# Mutating a minibinder against a cyclic nucleotide-binding domain-containing protein

The target is a cyclic nucleotide-binding domain-containing protein, or possibly one domain of it.

Target sequence: MTKSKINLKSKLESIKDYWSPKVIAELNDYQFKLAKIKDEFIWHEHNDTDEAFIVIEGNIEIELEDSTVELSEGEMFIVPKGAKHKPTARGEAHIMLIEPRDVKNTGDIENELTAKNDIWI

Starting binder: SLLRRVRNLLQRVREAKENGEDFEELRREFGLANERFVERKREARARGASPEELAELAEMEELLQEAMELMQMSF

Co-folded model of the target and the binder:
């Protein structure tokens, strides 16, 4: 199986929509995803997984219940599982997300649906 | 209305999940709905929203949160 380097800028250029993460690589059970974001998202939480936000270009803030984390290009923050948060971009931002593959031990059907919904670029 | 669009989106997400269909188009539609919802929130804040409008915004947010969970969206 042949691997080649991944150019993040080139991958980001292929992304046309917002708030739609694209998988670019897997490392063990973790996926590396790229996304373009703008404006704010809704308040939410991920009960089972931590989620890393890495800013490739632009500026974002991540509101948490008791604080706000501001990230500029080259910075990262890990939102702990169960933490309610709301990500916001100033203008347009390009980010990487790192999080576990969404796999559940309740059956093969859920795993097949998760893999089917991954959008690889 | 935006509320009806969000209700329709959630229903289609539920159906897609039940039928084993992918969420690619629905996740894109979610993004557009999120943009419209954010605009509505800003307008309501700037103008001063009625109790009925605030209740509508709260319902839309809950529906979007459920759709996000069902589609296992990141962020």
């Amino acid at each position: 199986m042949t691997k080649s380097k991944i150019n993040l800028k080139s991958k980001l250029e292929s992304i046309k929509d917002y708030w739609s993460p694209k998988v670019i690589a897997e490392l063990n059970d973790y996926q590396f995803k790229l996304a373009k974001i703008k404006d704010e998202f809704i308040w939410h939480e991920h009960n089972d997984t931590d989620e890393a936000f890495i800013v490739i270009e632009g500026n974002i803030e991540i509101e948490l219940e008791d604080s706000t984390v501001e990230l500029s290009e080259g910075e990262m923050f890990i939102v702990p599982k169960g933490a309610k948060h709301k990500p916001t971009a100033r203008g347009e931002a390009h980010i990487m997300l790192i999080e576990p593959r969404d796999v559940k031990n309740t059956g093969d059907i859920e795993n097949e649906l998760t893999a089917k919904n991954d959008i690889w670029i | 209305s935006l509320l009806r669009r969000v209700r329709n989106l959630l229903q289609r997400v539920r159906e897609a999940k039940e039928n084993g269909e992918d969420f690619e188009e629905l996740r894109r539609e979610f993004g557009l709905a999120n943009e419209r919802f954010v605009e509505r929130k800003r307008e309501a804040r700037a103008r001063g929203a009625s109790p009925e409008e605030l209740a509508e915004l709260a319902e839309m947010e809950e529906l979007l949160q459920e759709a996000m969970e069902l589609m296992q969206m990141s962020f």

All structures and binding outcomes here are computed predictions, not measurements.

## E21->F + S74->I

The first mutant, E21->F + S74->I, is disfavored by the calculation relative to the starting binder, which remains our reference. Both positions lie in binder loops: E21 only grazes target L113 and K116, while S74 hydrogen-bonds to target K33 and E99. Isoleucine has no hydroxyl to keep those bonds, a plausible cost. However, the mutant cannot be placed reliably on the target, and the two effects cannot be separated.

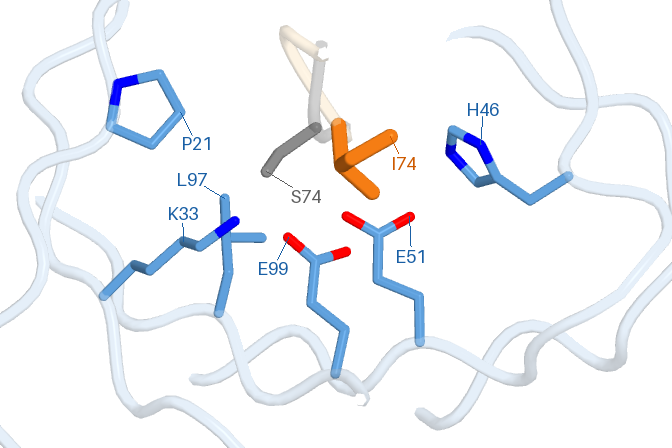
S74->I, with the old side chain in gray, the new one in orange, and target residues including K33, H46 and E99 in blue. The close-ups each come from a single predicted structure, whose polar contacts are dashed; a bond that most other predictions lack is treated as absent in the text.

## E24->N + E35->F

E24->N + E35->F, both in helix 2, is predicted to be beneficial and becomes the reference. Binder position 24 rests against target I119 before and after. At position 35, glutamate lies against target K38, whereas phenylalanine also reaches Y18, W19 and D39. A ring suits those aromatic neighbors and may explain the gain, though either mutation could contribute.

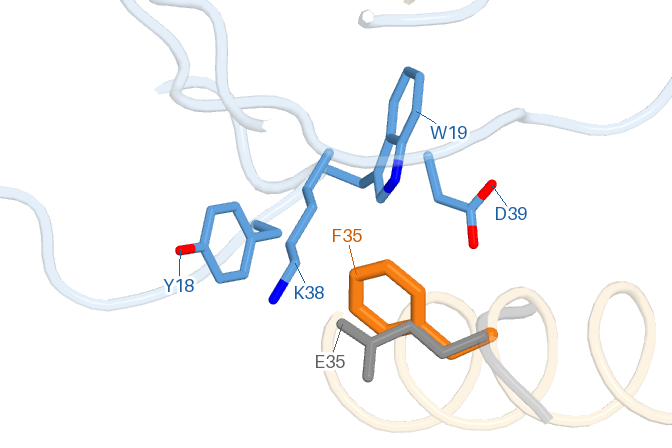
E35->F beside target Y18, W19, K38 and D39.

## S74->N

Predicted binding is weaker with S74->N, so serine stays. Asparagine keeps the hydrogen bond to target E99 but trades K33 for H46. The backbone of binder F75 also bonds to target H46, while binder R27 loses its packing against target N117. The larger amide may fit this polar spot less well, despite finding new partners.

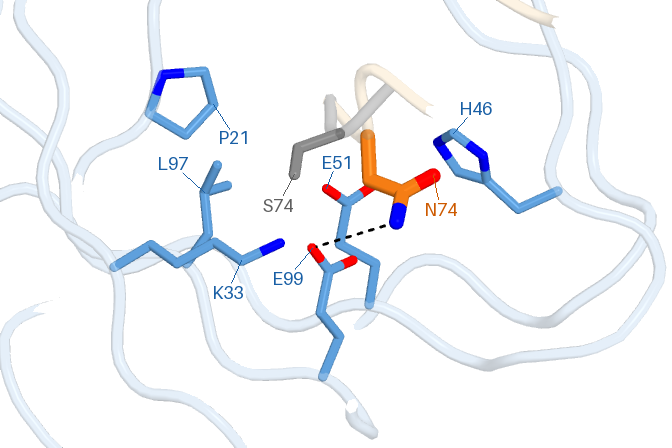
S74->N among target K33, H46, E51 and E99.

## N34->F

N34->F is predicted to be strongly deleterious and is dropped. In helix 2, asparagine hydrogen-bonds to the backbone of target E40 and leans on target F41. The mutant yields no trustworthy complex, but a large ring may simply need more room than this position offers.

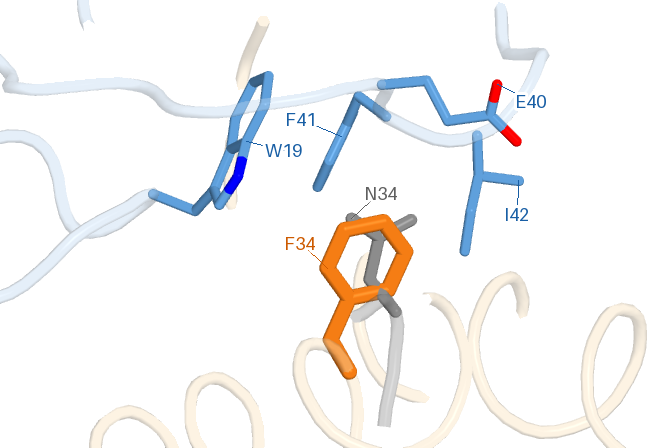
N34->F near target W19, E40, F41 and I42.

## G31->V

G31->V is strongly favored by the calculation and joins the reference. Glycine makes no lasting contact from this part of helix 2, whereas valine meets target W19. Binder N34 also gains a hydrogen bond to the backbone of target I42, and binder N24 loosens from target I119. Valine probably helps by covering the tryptophan with nonpolar surface, and replacing a flexible glycine may also steady the helix.

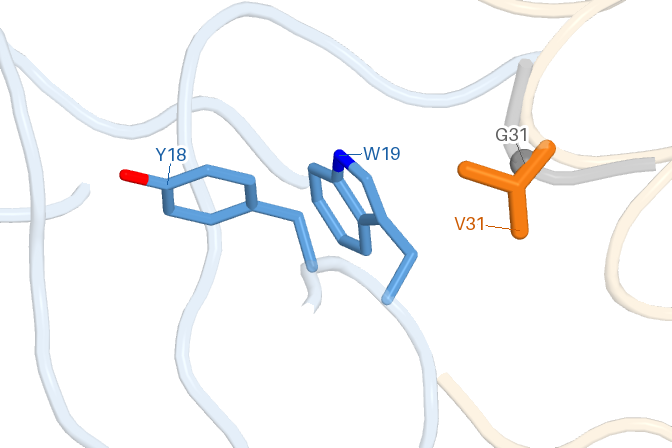
G31->V next to target Y18 and W19.

## F75->I

With F75->I, predicted binding is much weaker, and the reference is unchanged. F75, the binder's last residue, nestles among target W19, P21, A35, I37, F41, I95 and L97, while its backbone hydrogen-bonds to target H44, E51 and H85. The mutant's placement is uncertain. Isoleucine is hydrophobic too, but its short, branched shape probably fills this pocket poorly.

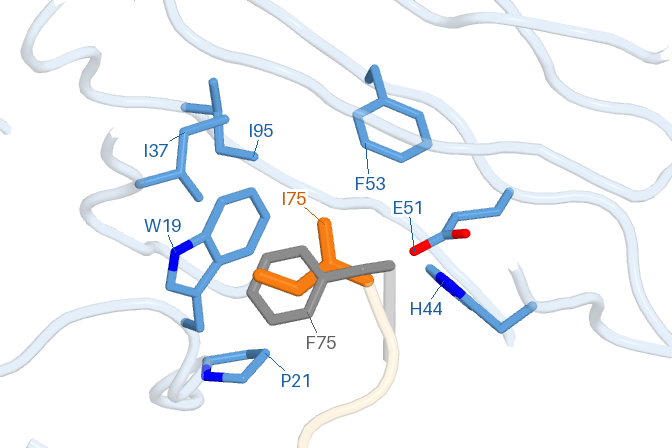
F75->I with target residues including W19, P21, I37 and I95.

## L64->A

L64->A is predicted to be very harmful, so leucine is kept. From helix 3, leucine reaches target I42, while alanine makes no consistent contact. Other links disappear too: binder F35 with target D39, binder S74 with target K33, and binder F75 with target H44. This suggests that leucine helps seat the whole binder.

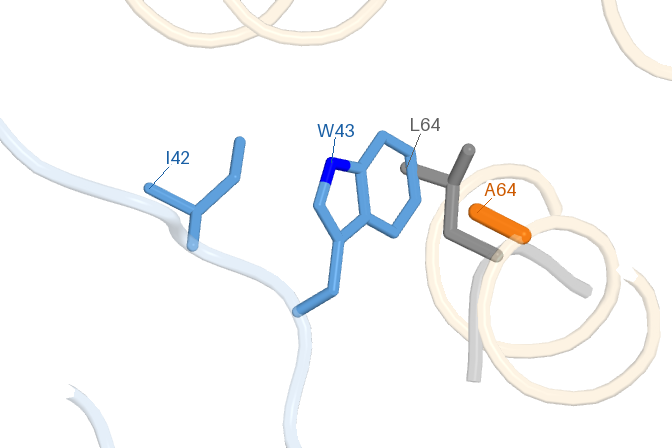
L64->A opposite target I42 and W43.

## F23->H + V31->K

The calculation strongly disfavors F23->H + V31->K, and neither is kept. In the reference, binder loop residue F23 touches target N117 and bonds to it through its own backbone, while binder V31 covers target W19. No dependable binding mode emerges for the mutant. Putting a long, charged lysine at a compact nonpolar contact is a likely problem, but histidine may share the blame.

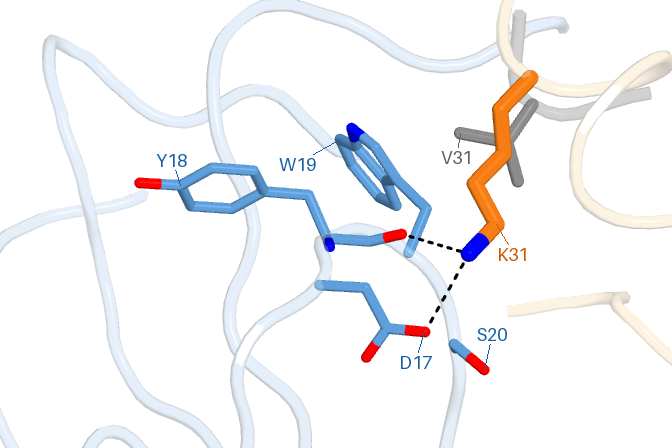
V31->K alongside target D17, Y18, W19 and S20.

## R27->K + Q72->G

R27->K + Q72->G is predicted to be neutral, and the reference stands. In helix 2, arginine hydrogen-bonds to the backbone of target N117, a residue that lysine only brushes. In the binder's tail, glutamine lies against target D102, which glycine scarcely reaches. Both contacts fade at little net cost, suggesting that they are secondary.

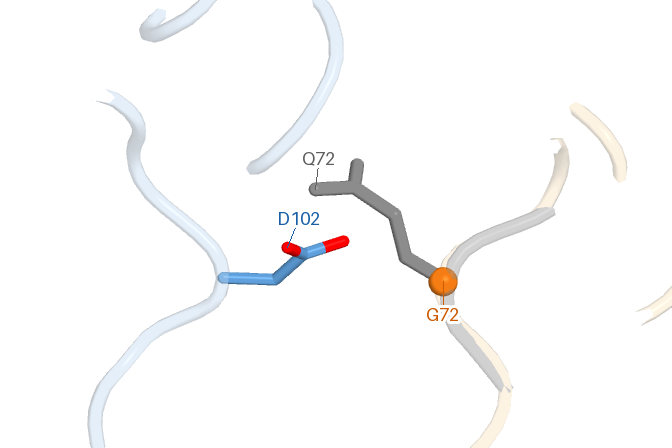
Q72->G beside target D102.

## F75->G

F75->G is predicted to be highly deleterious and is discarded. Glycine retains the backbone atoms that bond to target H44, E51 and H85, but offers nothing to the hydrophobic pocket. The calculation finds no convincing arrangement for the complex, which suggests that those backbone groups are not enough without the ring.

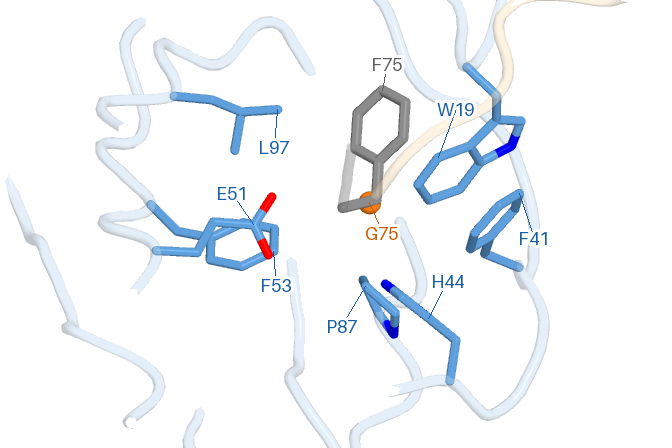
F75->G amid target W19, F41, H44, E51 and L97.

## F75->L

F75->L gives much weaker predicted binding, so phenylalanine remains. Leucine is often a mild substitute for phenylalanine, yet this mutant has no reliable position on the target. Together with the isoleucine and glycine results, this implies that the pocket around target W19, I37 and L97 needs the ring's size or flatness as well as its hydrophobicity.

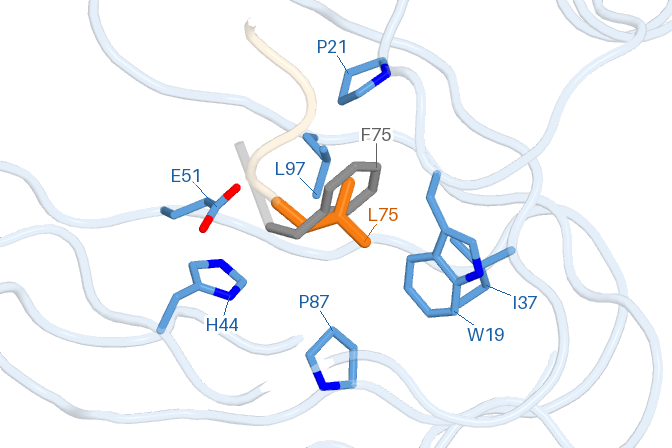
F75->L surrounded by target W19, P21, I37 and L97.

## V38->I + K41->R

V38->I + K41->R is strongly disfavored by the calculation and is set aside. Locally, helix 2 looks much the same: position 38 still touches target E40, and position 41 still forms a salt bridge with it, near the like charge of target K86. Those contacts do not explain the result. Farther off, binder F35 and R42 lose target D39, and binder L64 loses target I42, so the added bulk may shift the binder.

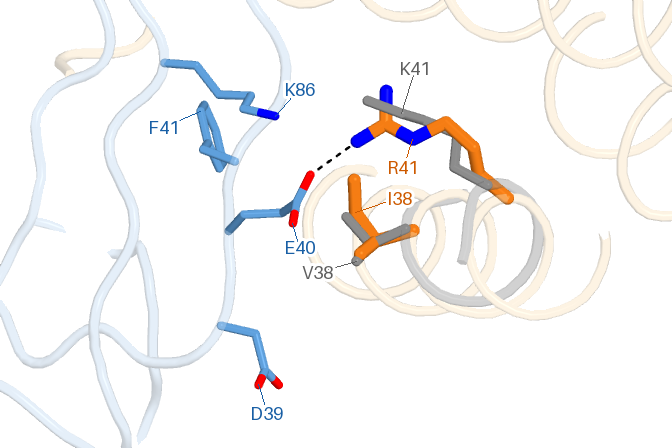
V38->I + K41->R facing target D39, E40, F41 and K86.

## F23->D + F75->Q

F23->D + F75->Q is predicted to be severely harmful and goes no further. Aspartate replaces the ring beside target N117, and glutamine puts a polar amide at the position that fills the hydrophobic pocket. The modelled complex is too uncertain to read. The single mutants at binder position 75 make glutamine the main suspect, though aspartate's share is unknown.

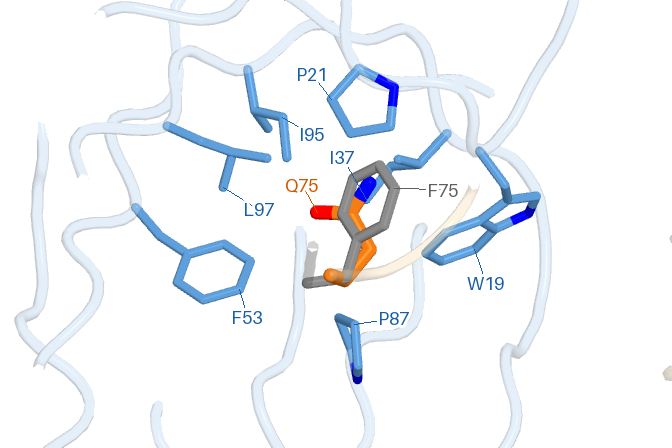
F75->Q with target W19, I37, F53, I95 and L97.

## N24->E + V31->G

Predicted binding is far weaker for N24->E + V31->G, which restores two starting residues, and the reference holds. Binder position 24 only skims target N117 and I119 in either form, while glycine gives up the contact with target W19. New contacts from binder R42 to target E40 and binder S74 to target P21 do not compensate. Given the earlier gain from G31->V alone, losing valine is probably the main cost.

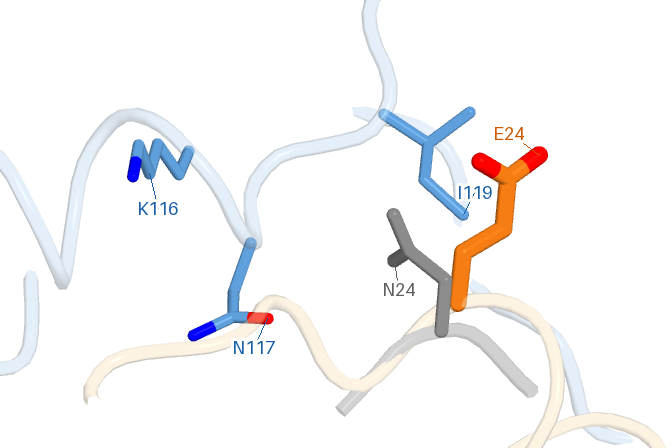
N24->E near target K116, N117 and I119.

## L64->Q + S74->N

L64->Q + S74->N is predicted to be very deleterious, and neither mutation is adopted. Glutamine still touches target I42, though its polar tip is a poorer match, and asparagine again swaps target K33 for H46. Binder F30 and N34 lose their contacts with target I42, and binder F35 loses target D39. S74->N alone costs less on an earlier reference, hinting that glutamine adds to the damage.

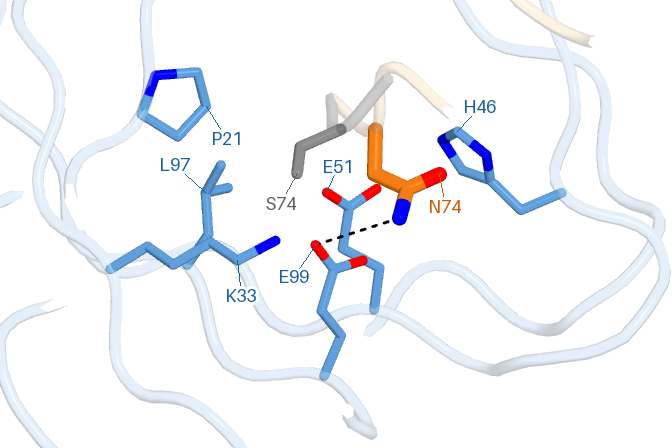
S74->N shown with target P21, K33, H46 and E99.

## F35->N

The calculation heavily disfavors F35->N, so the ring stays. Phenylalanine spans target W19, K38 and D39, and with asparagine the binder cannot be confidently positioned. A small amide presumably cannot replace the ring's broad contact with tryptophan and the nonpolar stem of lysine. This supports a role for binder F35 in the earlier gain from E24->N + E35->F.

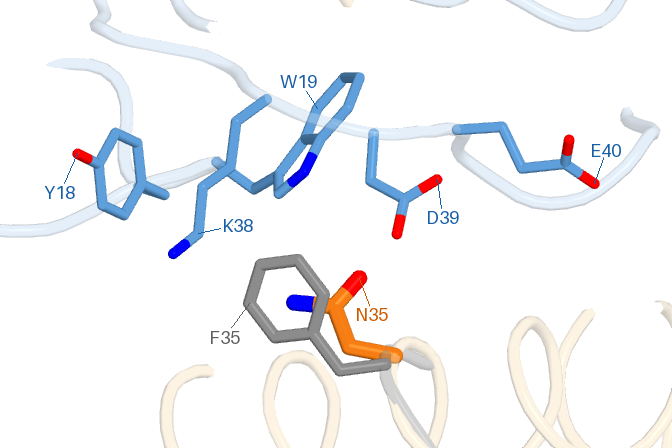
F35->N overlaid on the reference's pose, with target Y18, W19, K38, D39 and E40.

## N34->V

N34->V is predicted to be helpful and is carried forward. Asparagine's hydrogen bonds to the backbone of target E40 and I42 give way to valine's nonpolar contact with target F41 and I42. Binder E61 gains a hydrogen bond to the backbone of target W43, while binder F35 loses target D39. Set beside N34->F, this suggests that the position welcomes a hydrophobic side chain as long as it is small.

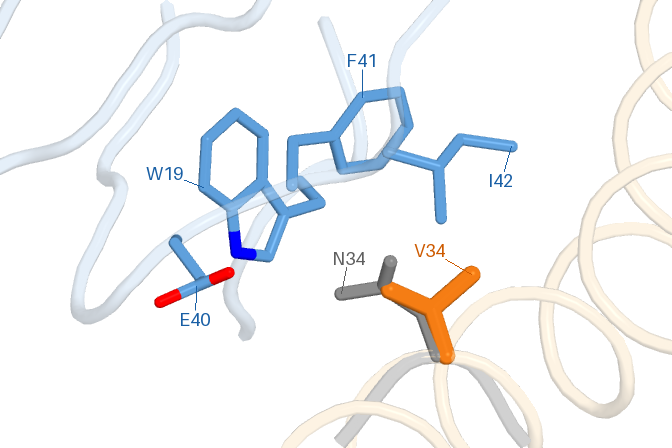
N34->V beside target W19, E40, F41 and I42.

## F23->Y

F23->Y is predicted to be harmless but offers no clear gain, so the reference keeps phenylalanine. Tyrosine makes the same backbone hydrogen bond and the same close contact with target N117. Its extra hydroxyl appears to be tolerated without adding anything.

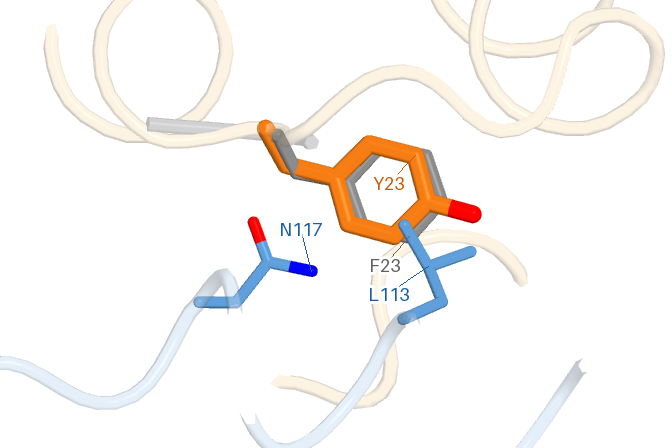
F23->Y next to target L113 and N117.

## R27->K + M68->H

R27->K + M68->H is predicted to be neutral and is not adopted. Lysine again gives up the hydrogen bond to target N117. In helix 3, methionine touches target F41, I42 and H44, while histidine keeps F41 and H44. Its ring may suit those aromatic neighbors well enough, though the pair could hide offsetting effects.

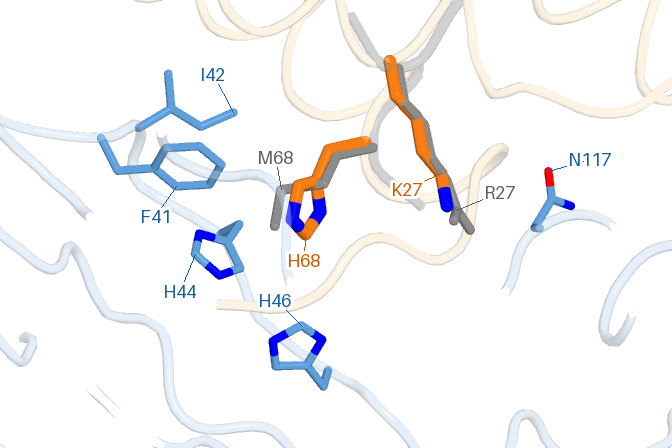
R27->K + M68->H with target F41, I42, H44, H46 and N117.

## E24->N + G31->V + N34->V + E35->F

The best design carries these four mutations, all in helix 2. Its predicted binding is much stronger than the starting binder's, and its interface is modelled with confidence.

Final binder: SLLRRVRNLLQRVREAKENGEDFNELRREFVLAVFRFVERKREARARGASPEELAELAEMEELLQEAMELMQMSF

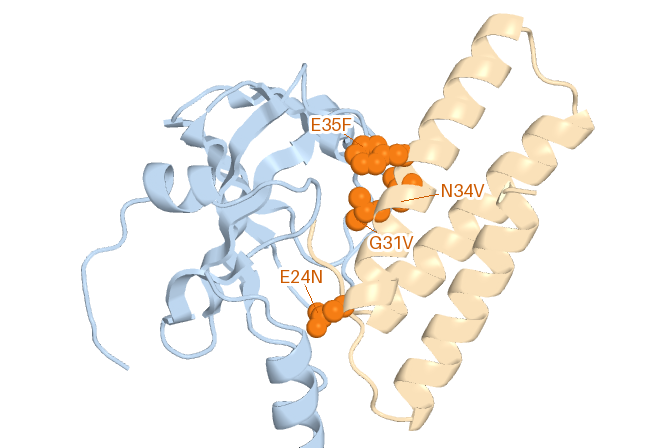
The final complex, with the target in pale blue, the binder in pale orange and the side chains that differ from the start as orange spheres.

## What this target wants from a binder

The predictions favor a phenylalanine at binder position 75, filling the pocket lined by target W19, I37, F41 and L97. Beside it, they prefer a small, polar serine at 74, bonding to target K33 and E99.

Along the binder's helices, they favor nonpolar side chains of matching size: valine at 31 against target W19, valine at 34 against target F41 and I42, phenylalanine at 35 against target Y18, W19 and K38, and leucine at 64 against target I42. Binder F30 and F37 also cover that isoleucine, though neither is tested. Binder position 23 accepts tyrosine, and 27, 68 and 72 look tolerant, on the evidence of paired mutations only.

The predictions argue against replacing the binder's rings at 35 or 75, trimming 31 or 64, or placing a bulky ring at 34. With less certainty about the individual mutations, they also disfavor lysine at 31, a polar residue at 64, and enlarging 38 and 41 together.